The target is the bacterial protein ApaG.

Target sequence: MITEVTEGIKISVDTAYEPTHSQPVNSMFLFSYTITIENCGSETVRLLRRHWHIFESSGEKREVEGKGVVGEQPTLDPGDSHEYTSACDLSTEIGKMHGTYLMERSNTGERFYVNIPEFVMVVPHALN

Starting antibody Fv, with heavy (H:) and light (L:) chains each numbered sequentially: VH: QVQLQESGPGLVKPSETLSLTCTVSGFIERRYYWHWVRQAPGKGLEWLGVIDHKGKAFYNTPFTSRLTISVDTSKNQFSLKLSSVTAADTAVYYCARSINQLIQHWGQGTLVTVSS VL: EIVLTQSPDFQSVTPKEKVTITCRASQSVTIALHWYQQKPDQSPKLLIKHATELVSGIPSRFSGSGSGTDFTLTINSLEAEDAATYYCQQTDDLPLTFGQGTKLEIK

Structure prediction before any mutation:
């Protein structure tokens, strides 16, 4: 589990290779990731957008961007947390992701970015 | 490879409820989202809605009063019910799976005709 | 709701020609714009994801460009098997929406 805090917002990431949902013969390697977003600050915030940067061992780079996370834009009071799981497909056995969430302070309308810590995605047999 | 297969009656009478089931060869789980999309003959694709593994659904606005999407994780199935159908609901209905809202896997589609 | 407007609706093309299809969004979708190919009596097939990313197994004659509101699908040297209807689709916001489609036929 990898963790980073930005302006009181704690992002934790767990990832796993999904062999039953992968197609190695067709160079498709699926990884799940579970994100926990915790408001450790003193102000209510709302998650507006996500932006991912994905890198593969081939040198290929990809981006994913959109509103919310999994169809939701959670509002987090101080002490609240939100957890969701999603997935990333790679064309290689090794890659990494990092990104940002765009957040909004509910009381002021101020917007700020929260870092999603970089995490590595490796098919288990490639670790040997 | 996930496989999605639509099933249900191909003919439905006006004013009745259209009911379809999608059977998934894999598992319905928290990593994926499950969609219904339709295509009237000679027309474009129309997104109907999506459901997660816990049964939380989001419907396209015109369908919020008539459409129900449900999931049965024990059977690896999700379903569509569209009430009060008319000839305008005649279409090929596709079930589909997405990651991050991006639909990458589609069923083969099933034609449903609404006719007397 | 984000409306996607494709141009042209229909195009009759000669093999080996370069084909360009455009998609305009009613508001910015950033890079959350994708392209599908659909042949008669078949399910849609994803060609391009996130505006520019070619899907594995799709021929390199297909490419995508754009961001924000204006997007383009290009087929650099049309092949007979490319006769199909092409749809853009956005995933920036719910409801997910498709363009009206562009039908390509071979002369």
């Amino acid at each position: 589990m990898i963790t980073e805090v930005t302006e009181g917002i704690k992002i934790s990431v767990d990832t796993a290779y999904e062999p039953t949902h992968s197609q190695p013969v067709n160079s498709m390697f699926l990884f799940s990731y579970t994100i926990t977003i915790e408001n450790c600050g003193s102000e209510t915030v709302r998650l507006l957008r996500r932006h991912w940067h994905i890198f593969e061992s081939s040198g290929e780079k990809r981006e994913v961007e959109g509103k919310g996370v999994v169809g939701e834009q959670p509002t987090l009071d101080p002490g609240d947390s939100h957890e969701y799981t999603s997935a990333c497909d790679l064309s290689t056995e090794i890659g990494k992701m990092h990104g940002t969430y765009l957040m909004e302070r509910s009381n002021t309308g101020e917007r700020f970015y929260v870092n999603i810590p970089e995490f590595v995605m490796v098919v288990p047999h490639a670790l040997n | 490879q996930v496989q999605l297969q639509e099933s249900g009656p191909g003919l439905v009478k006006p004013s009745e409820t259209l009911s379809l089931t999608c059977t998934v060869s894999g598992f319905i789980e928290r990593r994926y989202y499950w969609h219904w999309v339709r295509q009237a003959p000679g027309k474009g694709l129309e997104w109907l809605g999506v459901i997660d593994h816990k049964g939380k659904a989001f419907y396209n606005t015109p369908f919020t009063s008539r459409l129900t999407i449900s999931v049965d994780t024990s059977k690896n199935q999700f379903s569509l019910k569209l009430s009060s159908v008319t000839a305008a609901d005649t279409a090929v209905y596709y079930c589909a799976r997405s990651i991050n809202q991006l639909i990458q896997h589609w069923g083969q589609g099933t034609l449903v005709t609404v006719s007397s | 709701e984000i409306v996607l407007t494709q141009s042209p609706d229909f195009q009759s093309v000669t093999p080996k020609e370069k084909v360009t299809i455009t998609c305009r969004a009613s508001q910015s979708v950033t890079i959350a714009l994708h392209w599908y190919q659909q042949k008669p009596d078949q399910s849609p097939k994803l060609l391009i994801k996130h505006a520019t990313e070619l899907v594995s197994g799709i021929p390199s004659r297909f490419s995508g460009s754009g961001s924000g509101t204006d997007f383009t699908l290009t087929i650099n040297s049309l092949e007979a098997e490319d006769a199909a209807t092409y749809y853009c689709q956005q995933t920036d916001d719910l409801p997910l929406t498709f363009g009206q489609g562009t039908k390509l036929e071979i002369k």

All structures and effects described here are computed predictions, untested by experiment.

## Mutant 1: H:Y33F

H:Y33F removes the hydroxyl from a CDR-H1 tyrosine that rests against target Val70. The mutant is disfavored by the calculation, and the starting design remains the running best. No reliable pose emerges. Phenylalanine keeps the ring, so the hydroxyl may matter, although the Val70 contact does not explain why.

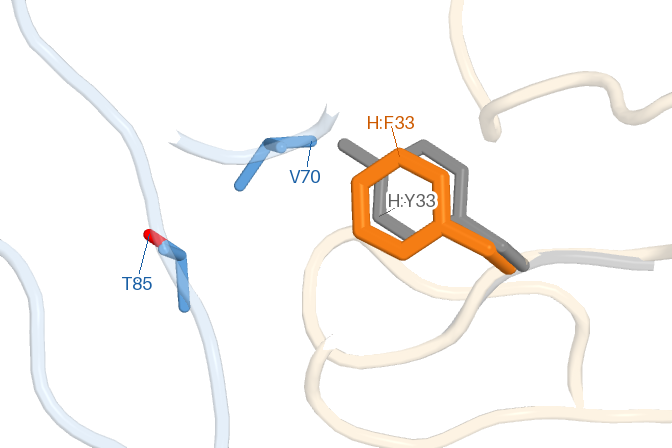
H:Y33F beside target Val70 and Thr85, with the old side chain gray, the new one orange and target residues blue. The close-ups each come from a single predicted structure, whose polar contacts are dashed; the discussion ignores those that don't recur across predictions.

## Mutant 2: H:R30H/K56N

H:R30H/K56N replaces a CDR-H1 arginine that touches and hydrogen-bonds to target Thr85, and a CDR-H2 lysine that forms a salt bridge with target Glu72. The result is a poorer predicted binder than the running best, and its placement is uncertain. Neutral asparagine cannot keep the salt bridge, a plausible cost, but either mutation could be responsible.

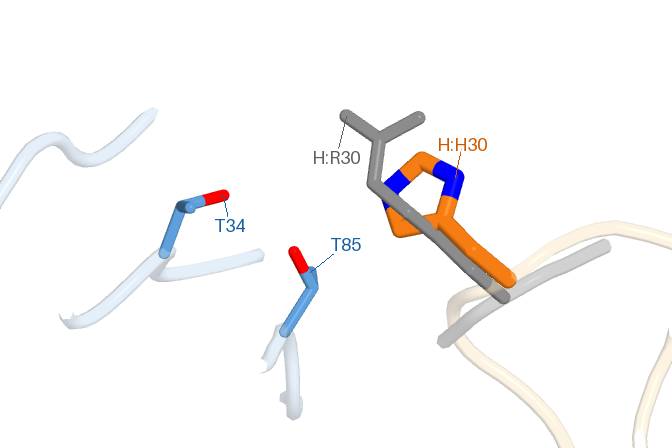
H:R30H with target Thr34 and Thr85.

## Mutant 3: H:E29N/L:E53Q

H:E29N/L:E53Q neutralizes a CDR-H1 glutamate that grazes target His21 and a CDR-L2 glutamate lying against target Arg62. Predicted binding is essentially unchanged, and neither mutation is kept. Both amides make the same contacts as the acids they replace, suggesting that these contacts depend little on charge.

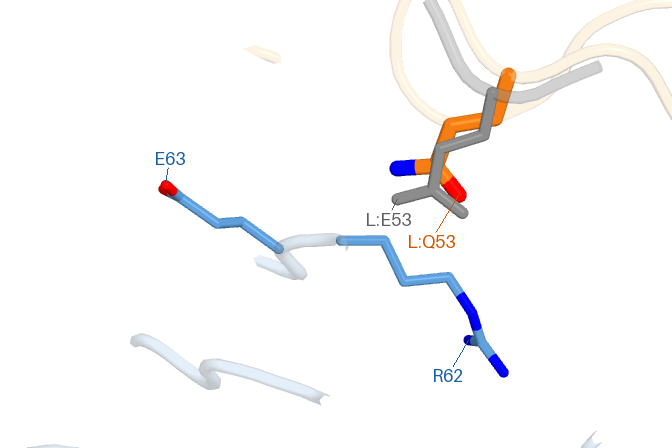
L:E53Q with target Arg62 and Glu63.

## Mutant 4: L:K49E

L:K49E reverses the charge of a framework lysine that forms a salt bridge with target Asp89 but also lies near the positive target Arg62. The calculation disfavors this mutant and yields no dependable pose. Glutamate might suit Arg62, but exchanging attraction to Asp89 for repulsion probably costs more.

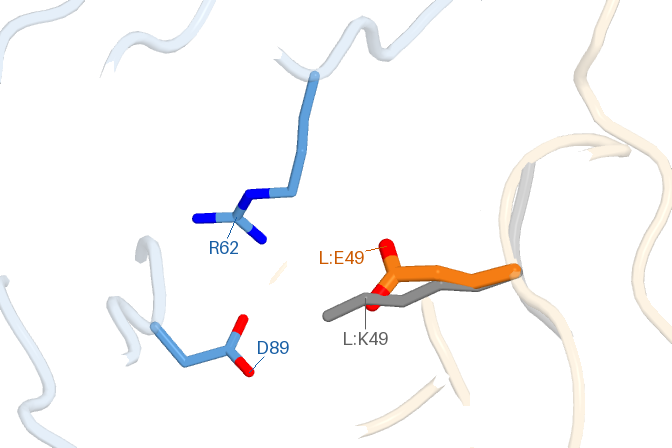
L:K49E overlaid on the earlier design's pose, with target Arg62 and Asp89.

## Mutant 5: L:K49H

L:K49H puts a shorter, mostly neutral side chain in place of the same lysine near target Asp89 and Arg62. This too is a poorer predicted binder than the starting design, with unresolved contacts. Both replacements give up the positive charge, suggesting that pairing with Asp89 outweighs repulsion from Arg62.

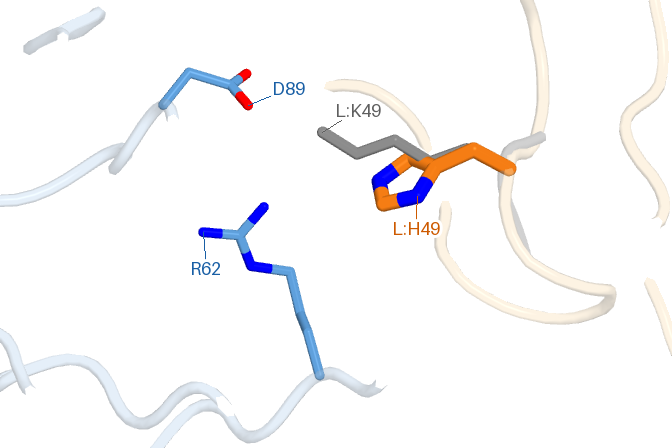
L:K49H overlaid on the earlier design's pose, with target Arg62 and Asp89.

## Mutant 6: H:N100D

H:N100D changes a CDR-H3 asparagine that only brushes target Tyr33, Arg50 and Ser86. The mutant is strongly favored by the calculation and becomes the running best. H:Asp100 forms a salt bridge with target Arg50. Because aspartate is nearly the same size as asparagine, the gain likely comes from placing a negative charge beside the arginine.

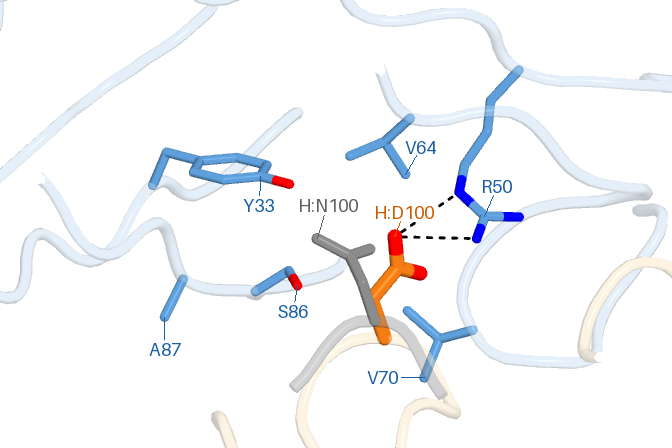
H:N100D with target Tyr33, Arg50, Ser86 and their neighbors.

## Mutant 7: H:R30K/L:T30G

H:R30K/L:T30G alters the arginine that lies against target Thr85 and a CDR-L1 threonine touching target Glu65. Relative to the running best, this is a much poorer predicted binder, and it cannot be placed reliably. Glycine removes a contacting side chain and may loosen CDR-L1, but this comparison does not separate the mutations.

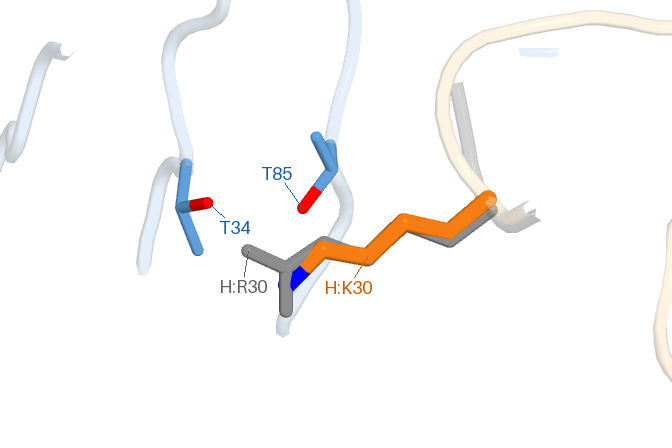
H:R30K with target Thr34 and Thr85.

## Mutant 8: H:R30K/Y32F

H:R30K/Y32F combines the same mutation beside target Thr85 with one at a CDR-H1 tyrosine that contacts and hydrogen-bonds to target His21. The calculation favors the pair, and both join H:N100D in the running best.

H:Lys30 stays against Thr85, while H:Phe32 touches target His21 and Leu30. The hydrogen bonds to His21 from the tyrosine and from H:Glu29 are lost. Nonpolar contact with Leu30 may more than compensate, although neither mutation is tested alone. Since lysine is accommodated here, L:T30G seems the likelier cause of the loss in mutant 7.

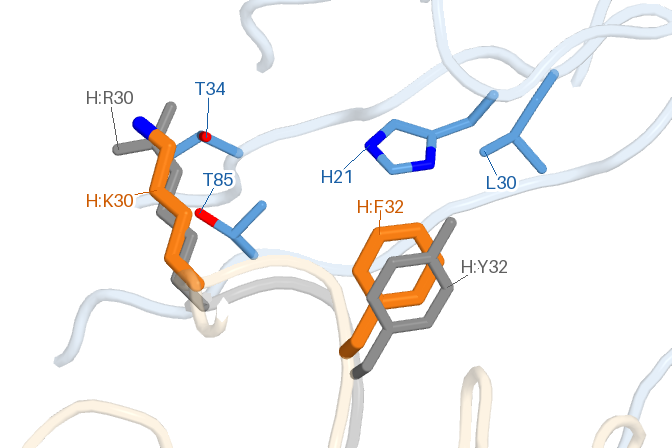
H:R30K/Y32F with target His21, Leu30, Thr34 and Thr85.

## Mutant 9: L:H50I

L:H50I replaces a CDR-L2 histidine that sits against target Val64. The mutant is strongly disfavored by the calculation. Isoleucine contacts target Arg62 and Glu63 instead of Val64, and a branched, nonpolar side chain probably suits these charged neighbors poorly.

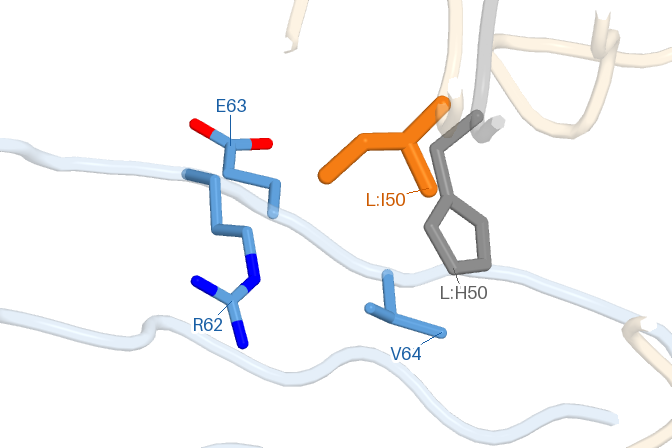
L:H50I with target Arg62, Glu63 and Val64.

## Mutant 10: H:D100T

H:D100T exchanges the aspartate paired with target Arg50 for threonine. A much poorer predicted binder results, so the aspartate stays. The pose is uncertain, but threonine cannot form a salt bridge. Both neutral residues examined here fall far behind aspartate, which points to charge as the important feature.

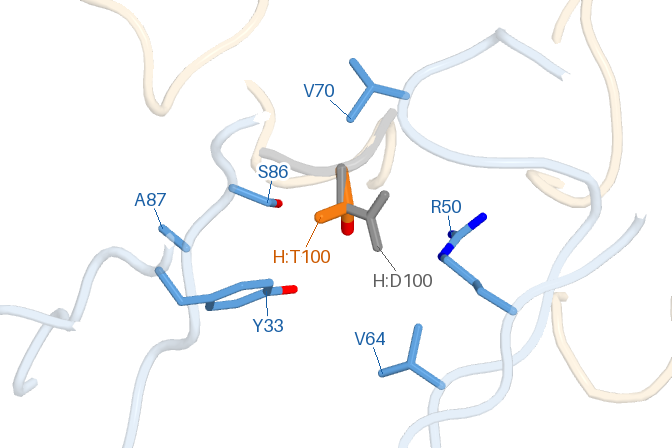
H:D100T with target Tyr33, Arg50, Ser86 and their neighbors.

## Mutant 11: L:D93W

L:D93W substitutes tryptophan for a CDR-L3 aspartate that lies against target Lys67 and forms a salt bridge with it. The calculation disfavors the change by a wide margin. Tryptophan still touches Lys67 and also reaches target Gln73, but the added contact apparently cannot replace the charge pair.

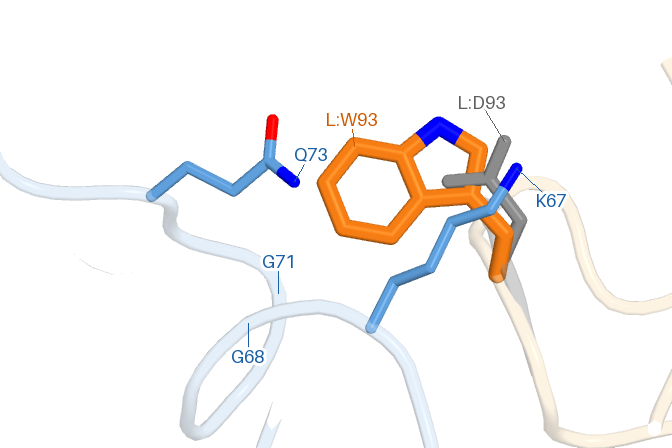
L:D93W with target Lys67, Gly68, Gly71 and Gln73.

## Mutant 12: H:R31F

H:R31F replaces a CDR-H1 arginine that touches target Glu18 and Ser32 and forms a salt bridge with the glutamate. The mutant is a better predicted binder and becomes the running best.

The ring retains contact with Glu18 and Ser32 and adds target His21, Leu30, Thr85, Ser86 and Ala87. Nearby, H:Glu29 settles against His21 and regains its hydrogen bond. Broad packing over this largely uncharged patch seems to be worth more than the lost salt bridge.

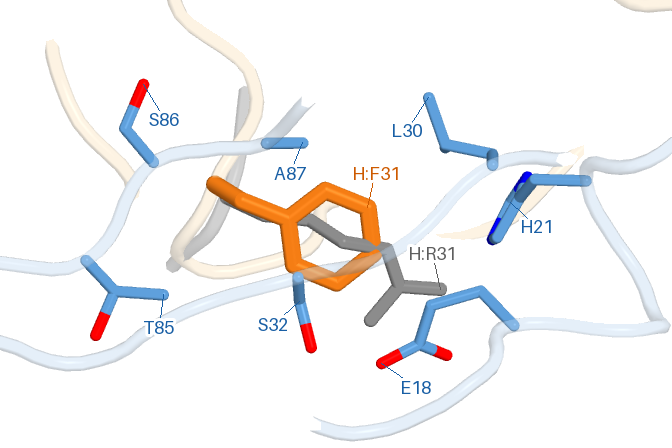
H:R31F with target Glu18, His21, Leu30, Ser32, Thr85, Ser86 and Ala87.

## Mutant 13: L:I31N

L:I31N introduces a polar side chain where a CDR-L1 isoleucine meets target Glu63 and Glu65. The calculation shows no clear preference, and the running best keeps isoleucine. Asparagine hydrogen-bonds to the backbone of Glu63, which may roughly offset the packing it gives up.

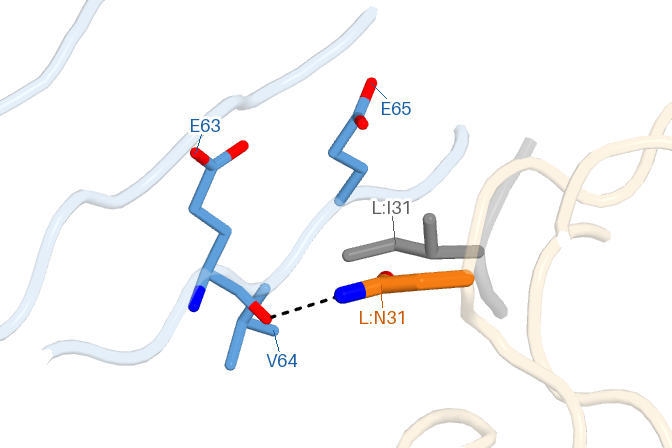
L:I31N with target Glu63, Val64 and Glu65.

## Mutant 14: H:F32T

H:F32T removes the aromatic ring that rests on target His21 and Leu30. This mutant is disfavored by the calculation and is not kept. Threonine makes no persistent contact with the target. Elsewhere, H:Arg97 gains a hydrogen bond to His21 and H:Ile99 reaches Leu30, while L:Ile31 loses contact with target Glu65. Threonine is probably too short for the site, and these adjustments do not appear to make up for the ring.

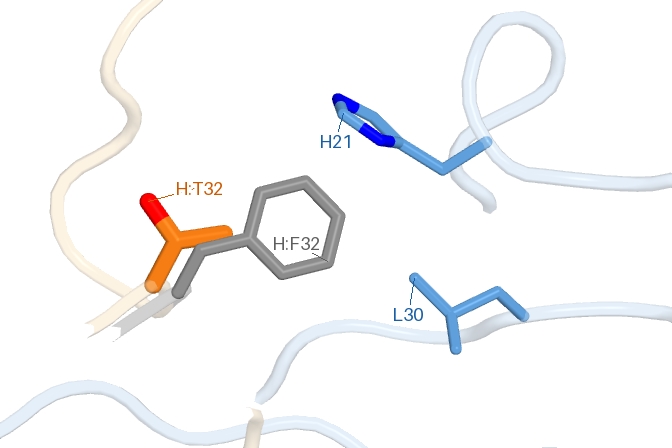
H:F32T with target His21 and Leu30.

## Overall best design

The best design is mutant 12, which carries H:R30K/R31F/Y32F/N100D and an unchanged light chain. It is a much better predicted binder than the starting design, and its interface is modelled with confidence.

Final sequence: VH: QVQLQESGPGLVKPSETLSLTCTVSGFIEKFFYWHWVRQAPGKGLEWLGVIDHKGKAFYNTPFTSRLTISVDTSKNQFSLKLSSVTAADTAVYYCARSIDQLIQHWGQGTLVTVSS VL: EIVLTQSPDFQSVTPKEKVTITCRASQSVTIALHWYQQKPDQSPKLLIKHATELVSGIPSRFSGSGSGTDFTLTINSLEAEDAATYYCQQTDDLPLTFGQGTKLEIK

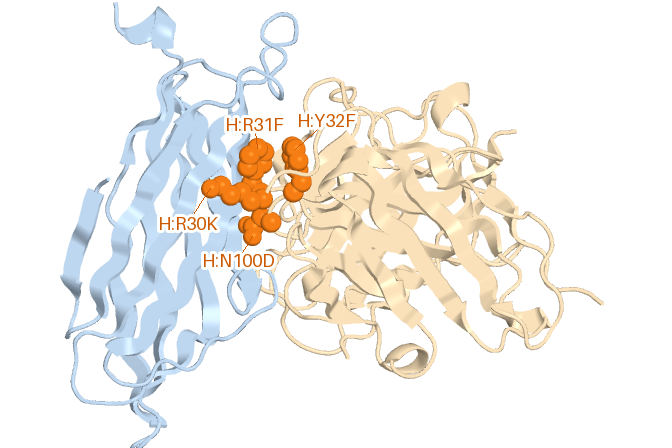
The final complex, with ApaG pale blue, the Fv pale orange and side chains that differ from the start as orange spheres.

## What the predictions favor against ApaG

The predictions favor complementary charges at specific sites. The clearest cases are H:Asp100 facing target Arg50 and L:Asp93 facing target Lys67, followed by L:Lys49 facing target Asp89. The modelled interface also pairs H:Lys56 with target Glu72 and L:Asp92 with target Arg49, though the former is changed only in a double mutant and the latter is never varied.

In CDR-H1, the calculation prefers aromatic rings, with H:Phe31 and H:Phe32 covering the patch around target His21 and Leu30 and H:Lys30 alongside on target Thr85. It also favors keeping H:Tyr33 against target Val70, L:His50 against target Val64 and probably L:Thr30 against target Glu65. H:Glu29, L:Ile31 and L:Glu53 appear more permissive, tolerating the amides tried.

The changes to avoid, by these predictions, are removing the charge of H:Asp100, L:Asp93 or L:Lys49, shrinking H:Phe32, and making L:His50 aliphatic. Trading a salt bridge for a ring depends on the site: it is favored at H:Phe31, which packs broadly, and strongly disfavored at L:Trp93, which adds little contact.